# Fitting a nanobody to a palmitoyl-protein hydrolase

How can a binder cover oily side chains while satisfying the polar groups between them? This site on a palmitoyl-protein hydrolase from Pancrustacea mixes tryptophans and leucines with histidine, basic residues and exposed backbone. Burying greasy surface generally pays, while burying a polar group without a partner costs.

Target sequence: MRLAFDLLKSRIESIIAKEISNGIPAQRIVLGGFSQGGALALYAGLTGLYTLGGVIALSCWLPLHKEFNCSGKESVPVLQLHGDCDPVVPYRWGQLSSTTLKNSLRNHEFKTYEGLAHQSSKEELDDVKIFLSKVLKP

Starting nanobody (VHH): QVQLVETGGGLVQPGGSLKLSCAASGSSVSDYFTGWYRQAPGKQRELVATMTPLGITDSEDSVKGRFTISRDNAKNTVYLQMNSLKPEDTAVYYCNAVDLGFDPKDYWGQGTQVTVSS

The predicted pose of the binder on its target:
Amino acid sequence: MRLAFDLLKSRIESIIAKEISNGIPAQRIVLGGFSQGGALALYAGLTGLYTLGGVIALSCWLPLHKEFNCSGKESVPVLQLHGDCDPVVPYRWGQLSSTTLKNSLRNHEFKTYEGLAHQSSKEELDDVKIFLSKVLKP
Amino acid sequence: QVQLVETGGGLVQPGGSLKLSCAASGSSVSDYFTGWYRQAPGKQRELVATMTPLGITDSEDSVKGRFTISRDNAKNTVYLQMNSLKPEDTAVYYCNAVDLGFDPKDYWGQGTQVTVSS
């Protein structure tokens, strides 16, 4: 599992590097993901090479809790979104991740969706749009 | 793998205090997110207080200022100090340990009953 996360983090960083070489600054790039993809987005976005414009973490957890070090990333905006009826990635895992993230980050938000299971919703997507408008202002 | 055993529950009058213990074996509690949850009859299990592996704590608003999570690494034990108890705190209290690695794992104790009644 760790080896796969490290390989995928490396691939994400290559994609980011290509966007930067095309003239898009790192602060205009936002990573997002759902479930394991959300865990990867937190991992890559907060421990990677670049300081991004934000991270969107849907129905997921923060991996590497013992080794987690976001030095230099404290100001990166992070939005967590989680349904409180999620049985696949238990809501509790999102809450525990939130405790670690809010203690390490200056711009952290955790939104709860009552009755939502391991799925996305219109309400979530609307909140993602609001977050993107905020972090990608001209 | 970690095994968790709760003790310290019982009957207490409103305004009283109890201290719950969660003795862990098989692994060190400092390797886990540890916490206390409770479940009243007919209700969902709810978060009470948590502690990160590094000792950062958090608690639910309804118990803040009254309940304190702590641990003693030498005894491999997590505690919940409960003060100013109310009838609404009546529940089965569960100890939890979570390893939030790349392959997360979740462990629970059997629970201990806390009853707050005149």

However believable they look, the structures and binding effects here are computed, not measured. Numbering is sequential along each chain, with no antibody scheme. Every edit is to the nanobody, and each variant is built on and compared with the working design, the best so far.

## Phe33→Gly and Asp99→Ile

What follows from Phe33→Gly in CDR1 and Asp99→Ile in CDR3? Computed binding drops sharply, with no reliable model of the complex, and both edits are discarded. Phe33 rests against the target's His65 and Leu96, whereas Asp99 only grazes its His65 and Lys66. Glycine probably leaves a gap where the ring sits, but either edit could be responsible.

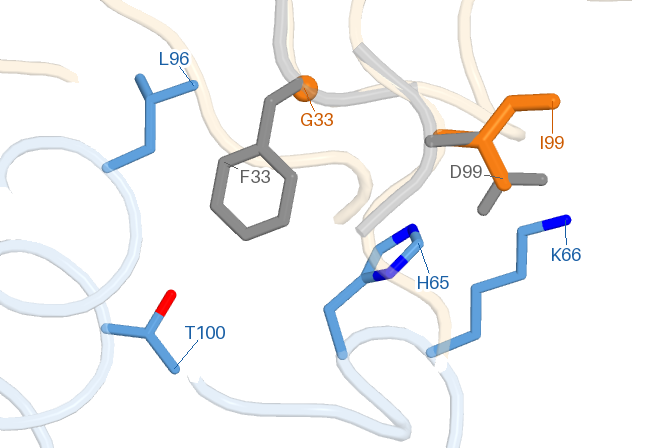
Phe33→Gly and Asp99→Ile laid onto the earlier pose near the target's His65, Lys66 and Leu96, with old side chains gray, new ones orange and target residues blue. Dashes in these pictures mark polar contacts in a single prediction; the discussion ignores those that don't recur across predictions.

## Leu100→Val and Phe102→Pro

How does CDR3 respond to Leu100→Val with Phe102→Pro? The variant ranks far lower and has no dependable pose. Leu100 contacts the target's Trp61, His65 and Trp93, while Phe102 lies against its Met1, Arg2, Phe5, Tyr43, Pro63 and Leu64. Valine has less reach and proline constrains the backbone, so either might unseat the loop.

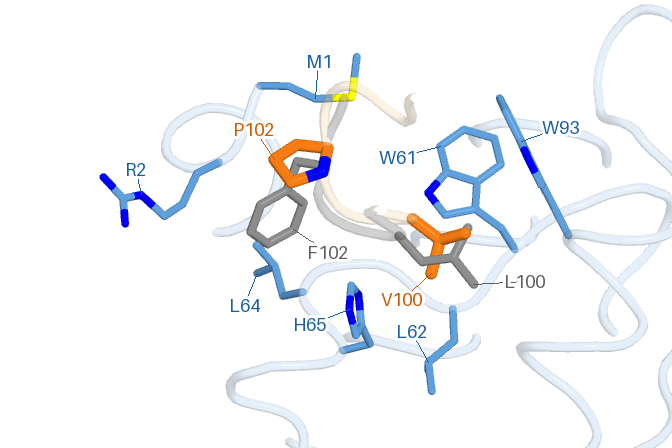
Leu100→Val and Phe102→Pro with the target's Met1, Trp61, Leu64 and Trp93.

## Leu100→Phe

What does Leu100→Phe do? It is predicted to be neutral, so leucine stays. The ring keeps the target's Trp61 and Trp93, trades His65 for Leu96, and the backbone hydrogen bond moves from His65 to Leu64. Nearby, the binder's Phe102 gains a backbone hydrogen bond to the target's Gln36 but leaves Tyr43. The binder also loses Val98's contact with Leu96 and Asp58's salt bridge to the target's Lys102. Gains and losses appear to cancel.

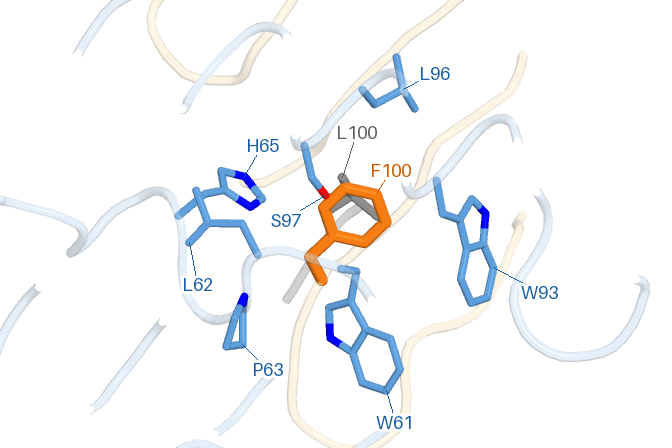
Leu100→Phe among the target's Trp61, His65, Trp93 and Leu96.

## Leu100→Tyr

And Leu100→Tyr? Computed binding goes down steeply, and the complex cannot be placed with confidence. Tyrosine differs from the tolerated phenylalanine only by a hydroxyl. The likely explanation is that the space beside the target's Trp61 and Trp93 offers that group too little room or no hydrogen-bond partner.

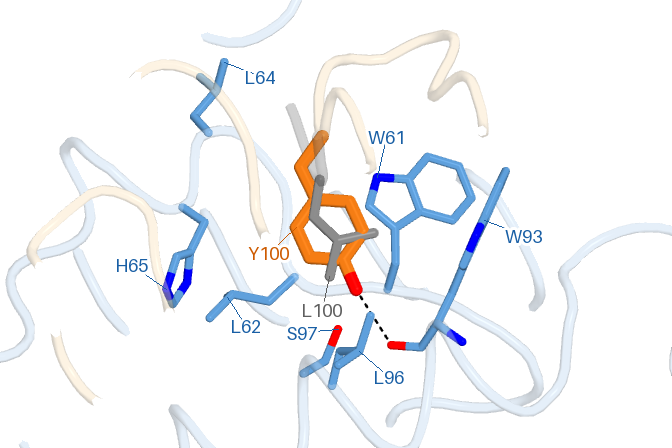
Leu100→Tyr beside the target's Trp61, Trp93 and Ser97.

## Pro104→Glu

What is the effect of Pro104→Glu in CDR3? It is predicted to be strongly deleterious, leaving no trustworthy pose. Proline's nonpolar ring sits against the target's Trp61 and Trp93 and restricts the binder's backbone. Glutamate presumably gives up both advantages while bringing a charge to an oily surface.

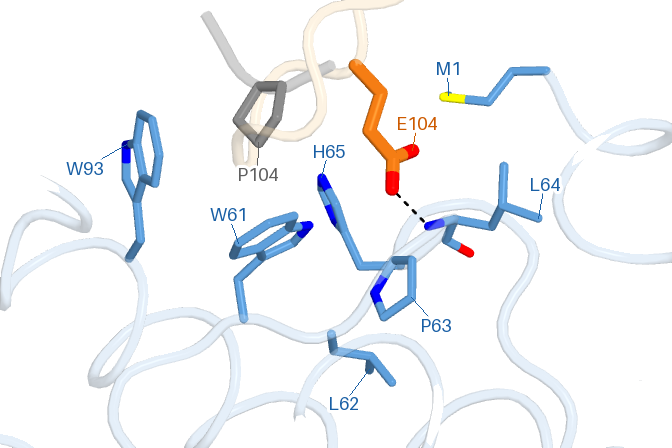
Pro104→Glu next to the target's Trp61 and Trp93.

## Val98→Leu and Leu100→Val

What if Val98→Leu and Leu100→Val swap these CDR3 side chains? The variant ranks much lower, without a convincing complex. Val98 meets the target's Trp93 and Leu96, and Leu100 shares Trp93. The overall composition is unchanged, which suggests that shape at each position matters, though the edits cannot be judged separately.

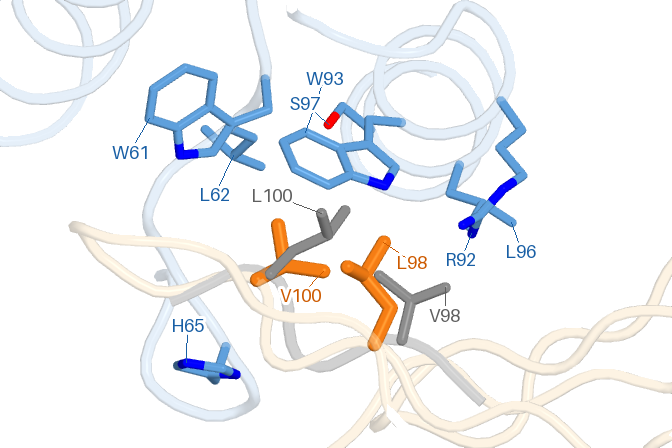
Val98→Leu and Leu100→Val around the target's Trp61, Trp93 and Leu96.

## Leu100→Gln and Phe102→Tyr

How do Leu100→Gln and Phe102→Tyr fare together? Computed binding falls a long way, and no reliable pose emerges. Both add polar groups where hydrocarbon meets the target. An amide beside the target's Trp61 and Trp93 could pay the penalty suspected for tyrosine there, but Tyr102 may also contribute.

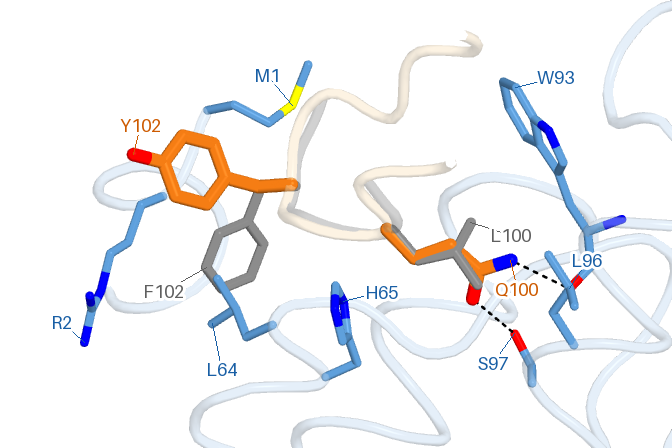
Leu100→Gln and Phe102→Tyr with the target's Met1, Arg2, His65 and Trp93.

## Asp103→Ser

Where does Asp103→Ser in CDR3 leave the design? Computed binding is about the same, and the edit is not kept. Aspartate and serine each just brush the target's Met1, so this charge seems to contribute little.

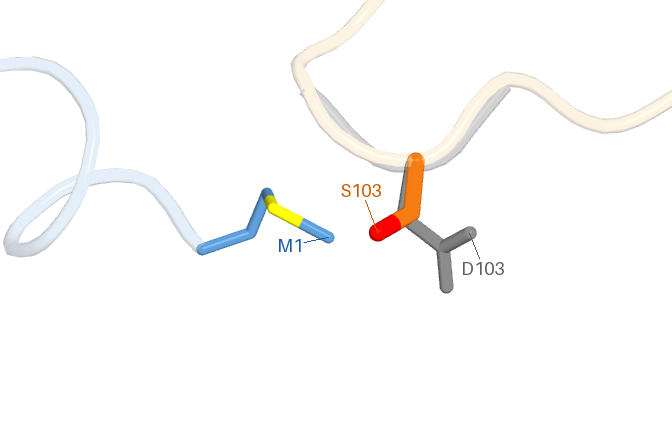
Asp103→Ser near the target's Met1.

## Asp31→Thr and Pro104→Asn

What comes of Asp31→Thr in CDR1 with Pro104→Asn? The pair is predicted to be severely deleterious, and the pose becomes uncertain. Asp31 touches the target's Lys66 and makes a backbone hydrogen bond to its His65. Threonine removes a charge near that lysine, while asparagine removes the proline ring from the target's tryptophans. The second would fit the Glu104 result, but is not isolated here.

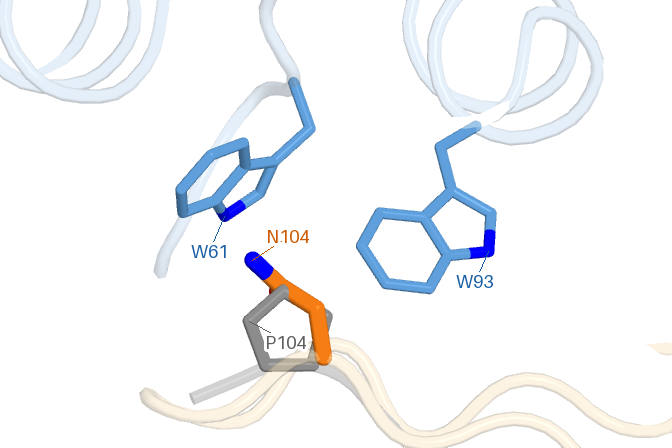
Pro104→Asn laid onto the earlier pose, with the target's Trp61 and Trp93.

## Phe102→Glu

What happens with Phe102→Glu? Computed binding goes up, and this becomes the working design. Phenylalanine's broad contact, from the target's Met1 to Leu64, gives way to contact with Leu3, Ala4 and Phe5, including hydrogen bonds to the backbone of Ala4 and Phe5. These residues begin a helix, where backbone NH groups typically lack partners, so the carboxylate probably caps it. That appears to outweigh losing the ring's packing and the contact between the binder's framework Trp108 and the target's Arg92.

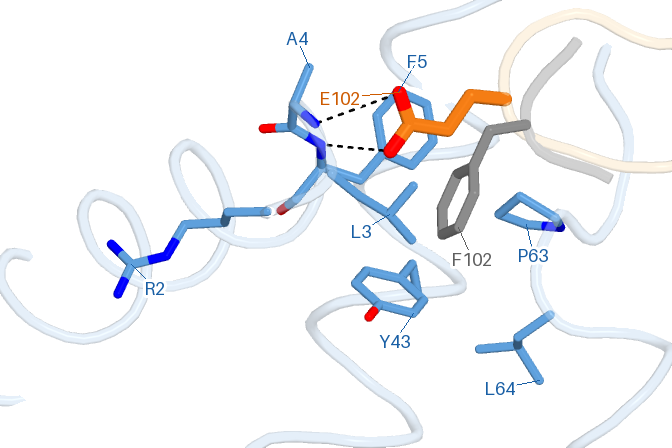
Phe102→Glu with the target's Leu3, Ala4, Phe5 and Leu64.

## Gly101→Val and Glu102→Leu

How do Gly101→Val and Glu102→Leu compare in CDR3? The variant ranks lower, so Gly101 and Glu102 remain. Val101 preserves the backbone hydrogen bond to the target's Trp61. Leu102 touches the target's Met1, Arg2, Phe5 and Leu64 but cannot cap the helix, a plausible cause of the decline. The binder's Trp108 regains Arg92, while its Leu100 loses the hydrogen bond to His65.

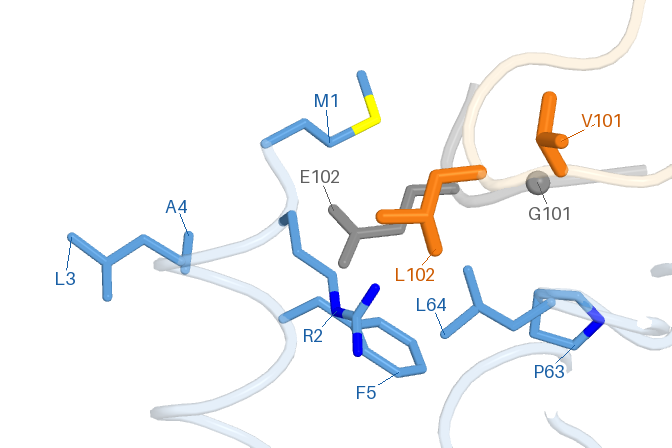
Gly101→Val and Glu102→Leu near the target's Met1, Ala4, Phe5 and Leu64.

## Phe33→Leu and Pro104→Leu

What do Phe33→Leu and Pro104→Leu bring? Computed binding goes far down, with no credible pose. Both positions stay nonpolar, so greasiness alone seems insufficient. Leucine may fail to match phenylalanine's flat face against the target's His65 and Leu96, or proline's compact ring against its Trp61 and Trp93.

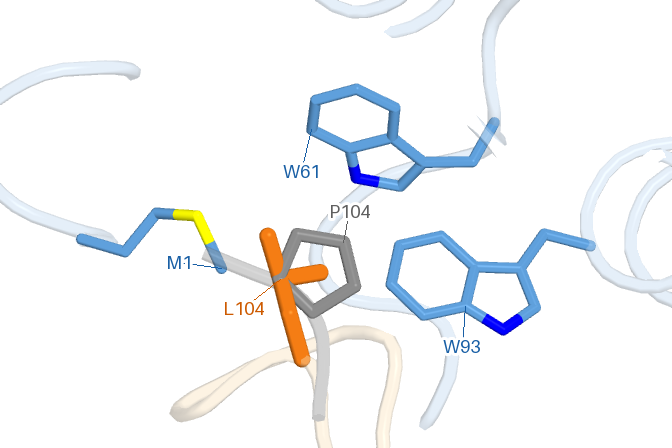
Pro104→Leu with the target's Met1, Trp61 and Trp93.

## Phe33→Tyr and Asp58→Asn

What results from Phe33→Tyr with Asp58→Asn in CDR2? The pair is predicted to be beneficial, and both edits enter the working design. Tyr33 keeps the target's Leu96, leaves His65 and hydrogen-bonds to the target's Thr100. Asp58 by now only skims the target's Thr99 and Lys102, and Asn58 skims just Thr99. The binder loses Asp31's packing against Lys66 and Leu100's hydrogen bond to His65. A hydroxyl with a partner is the likelier source of the gain, although neither edit is tested alone.

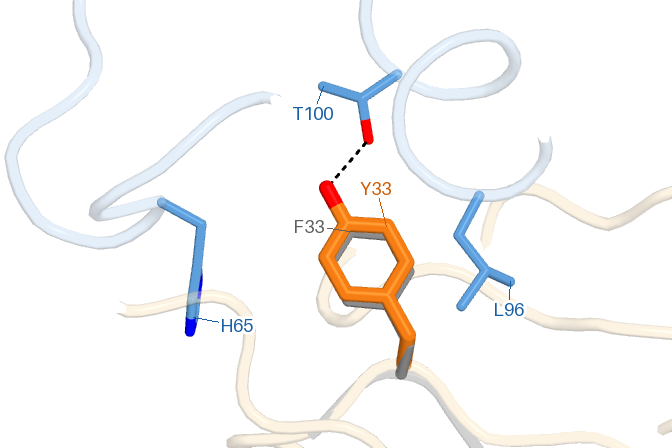
Phe33→Tyr with the target's His65, Leu96 and Thr100.

## Pro104→Leu and Asp106→Gly

What about Pro104→Leu with Asp106→Gly in CDR3? This variant ranks far lower and yields no dependable complex. Asp106 forms a salt bridge with the target's Arg92 and both touches and hydrogen-bonds to its Trp93. Glycine can supply none of those side-chain interactions, but Pro104 is replaced too, so the cause is unresolved.

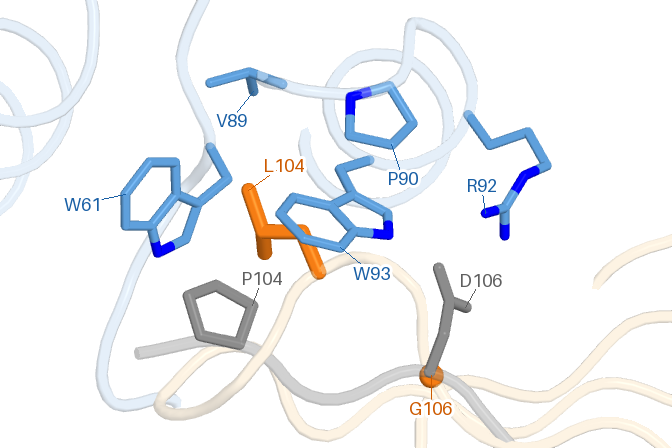
Pro104→Leu and Asp106→Gly laid onto the earlier pose, near the target's Trp61, Arg92 and Trp93.

## Thr34→Met and Glu102→Trp

How does Thr34→Met in CDR1 combine with Glu102→Trp? Computed binding goes down, and neither edit is kept. Position 34 has no consistent target contact either way. Trp102 reaches the target's Met1, Phe5, Ala39, Leu40 and Pro63 but gives up the hydrogen bonds to Ala4 and Phe5. The binder regains contacts with His65 and Lys66, while its Asp106 stops packing against Trp93. Again, nonpolar contact seems a poor substitute for the cap.

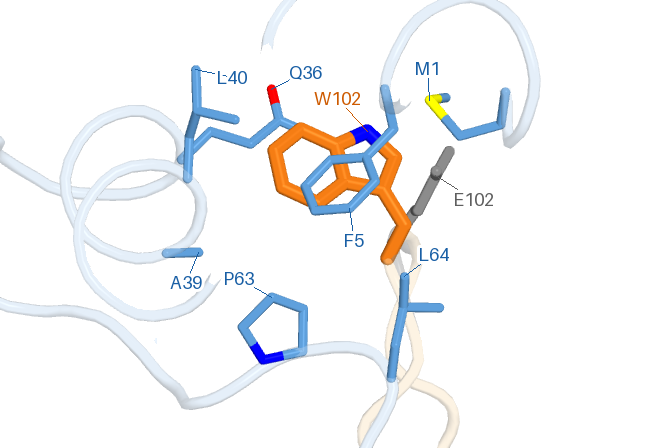
Glu102→Trp among the target's Met1, Phe5, Ala39, Leu40 and Pro63.

## Tyr33→Asn and Gly101→Ile

What changes with Tyr33→Asn and Gly101→Ile? The pair is predicted to be deleterious and is set aside. Asn33 still touches the target's Leu96 but hydrogen-bonds to His65 instead of Thr100. Ile101 retains the backbone bond to the target's Trp61. The binder's Asp31 recovers Lys66 and its Leu100 recovers His65, while Glu102 loses Leu64. The missing ring could explain the result, as could strain from a branched residue replacing glycine.

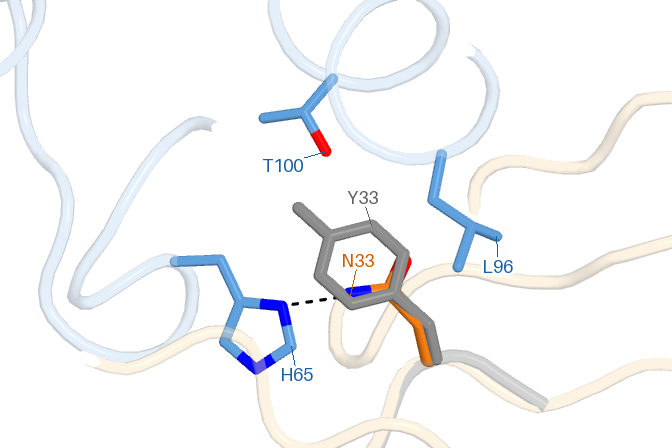
Tyr33→Asn with the target's His65, Leu96 and Thr100.

## Asp106→Trp

What is the outcome of Asp106→Trp? The variant ranks lower, so aspartate stays. Tryptophan lies against the target's Pro90, Arg92 and Trp93, and the binder's Leu47 also reaches Arg92. The salt bridge to Arg92 and hydrogen bond to Trp93 disappear, however, and the added packing apparently cannot repay them.

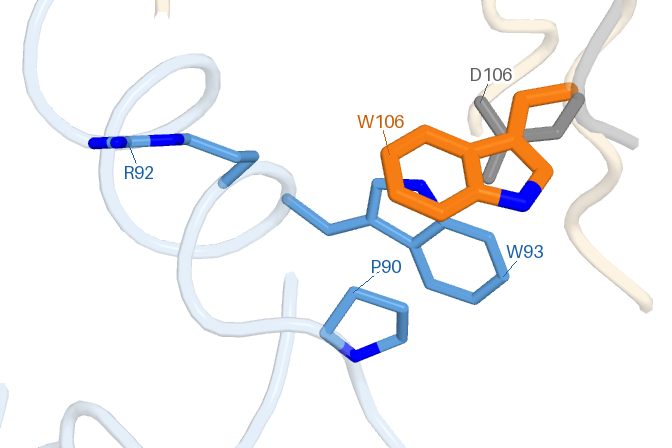
Asp106→Trp beside the target's Pro90, Arg92 and Trp93.

## The resulting nanobody

The best design carries Phe33→Tyr, Asp58→Asn and Phe102→Glu. It ranks far higher than the start, and its interface is modelled with confidence.

Final sequence: QVQLVETGGGLVQPGGSLKLSCAASGSSVSDYYTGWYRQAPGKQRELVATMTPLGITNSEDSVKGRFTISRDNAKNTVYLQMNSLKPEDTAVYYCNAVDLGEDPKDYWGQGTQVTVSS

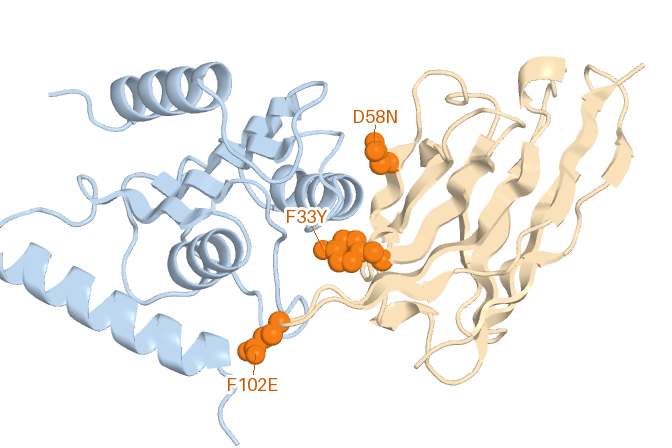
The whole final complex, target pale blue and binder pale orange, with side chains that differ from the start as orange spheres.

## What this target wants

The predictions favor a closely fitted nonpolar core. The binder's Val98, Leu100 and Pro104 cover the target's Trp61, Trp93 and Leu96, while the backbone of Leu100 and Gly101 hydrogen-bonds to its Leu64 and Trp61. Binder position 100 accepts leucine or phenylalanine, and every replacement of Pro104 belongs to a much lower-ranked variant.

Around that core, they favor polar groups with specific partners: Glu102 at the backbone of the target's Ala4 and Phe5, and Asp106 at its Arg92 and Trp93. Binder position 33 appears to suit an aromatic ring against Leu96, with tyrosine also reaching the target's Thr100. The binder's Asp31, Tyr37 and Trp108 and its CDR2 complete the rim, and position 103 tolerates serine.

The models argue against putting polar groups on the target's tryptophan patch, replacing Pro104, or trading the carboxylates at binder positions 102 and 106 for hydrophobic bulk. Branched residues at 101 also call for caution, though they appear only alongside other edits.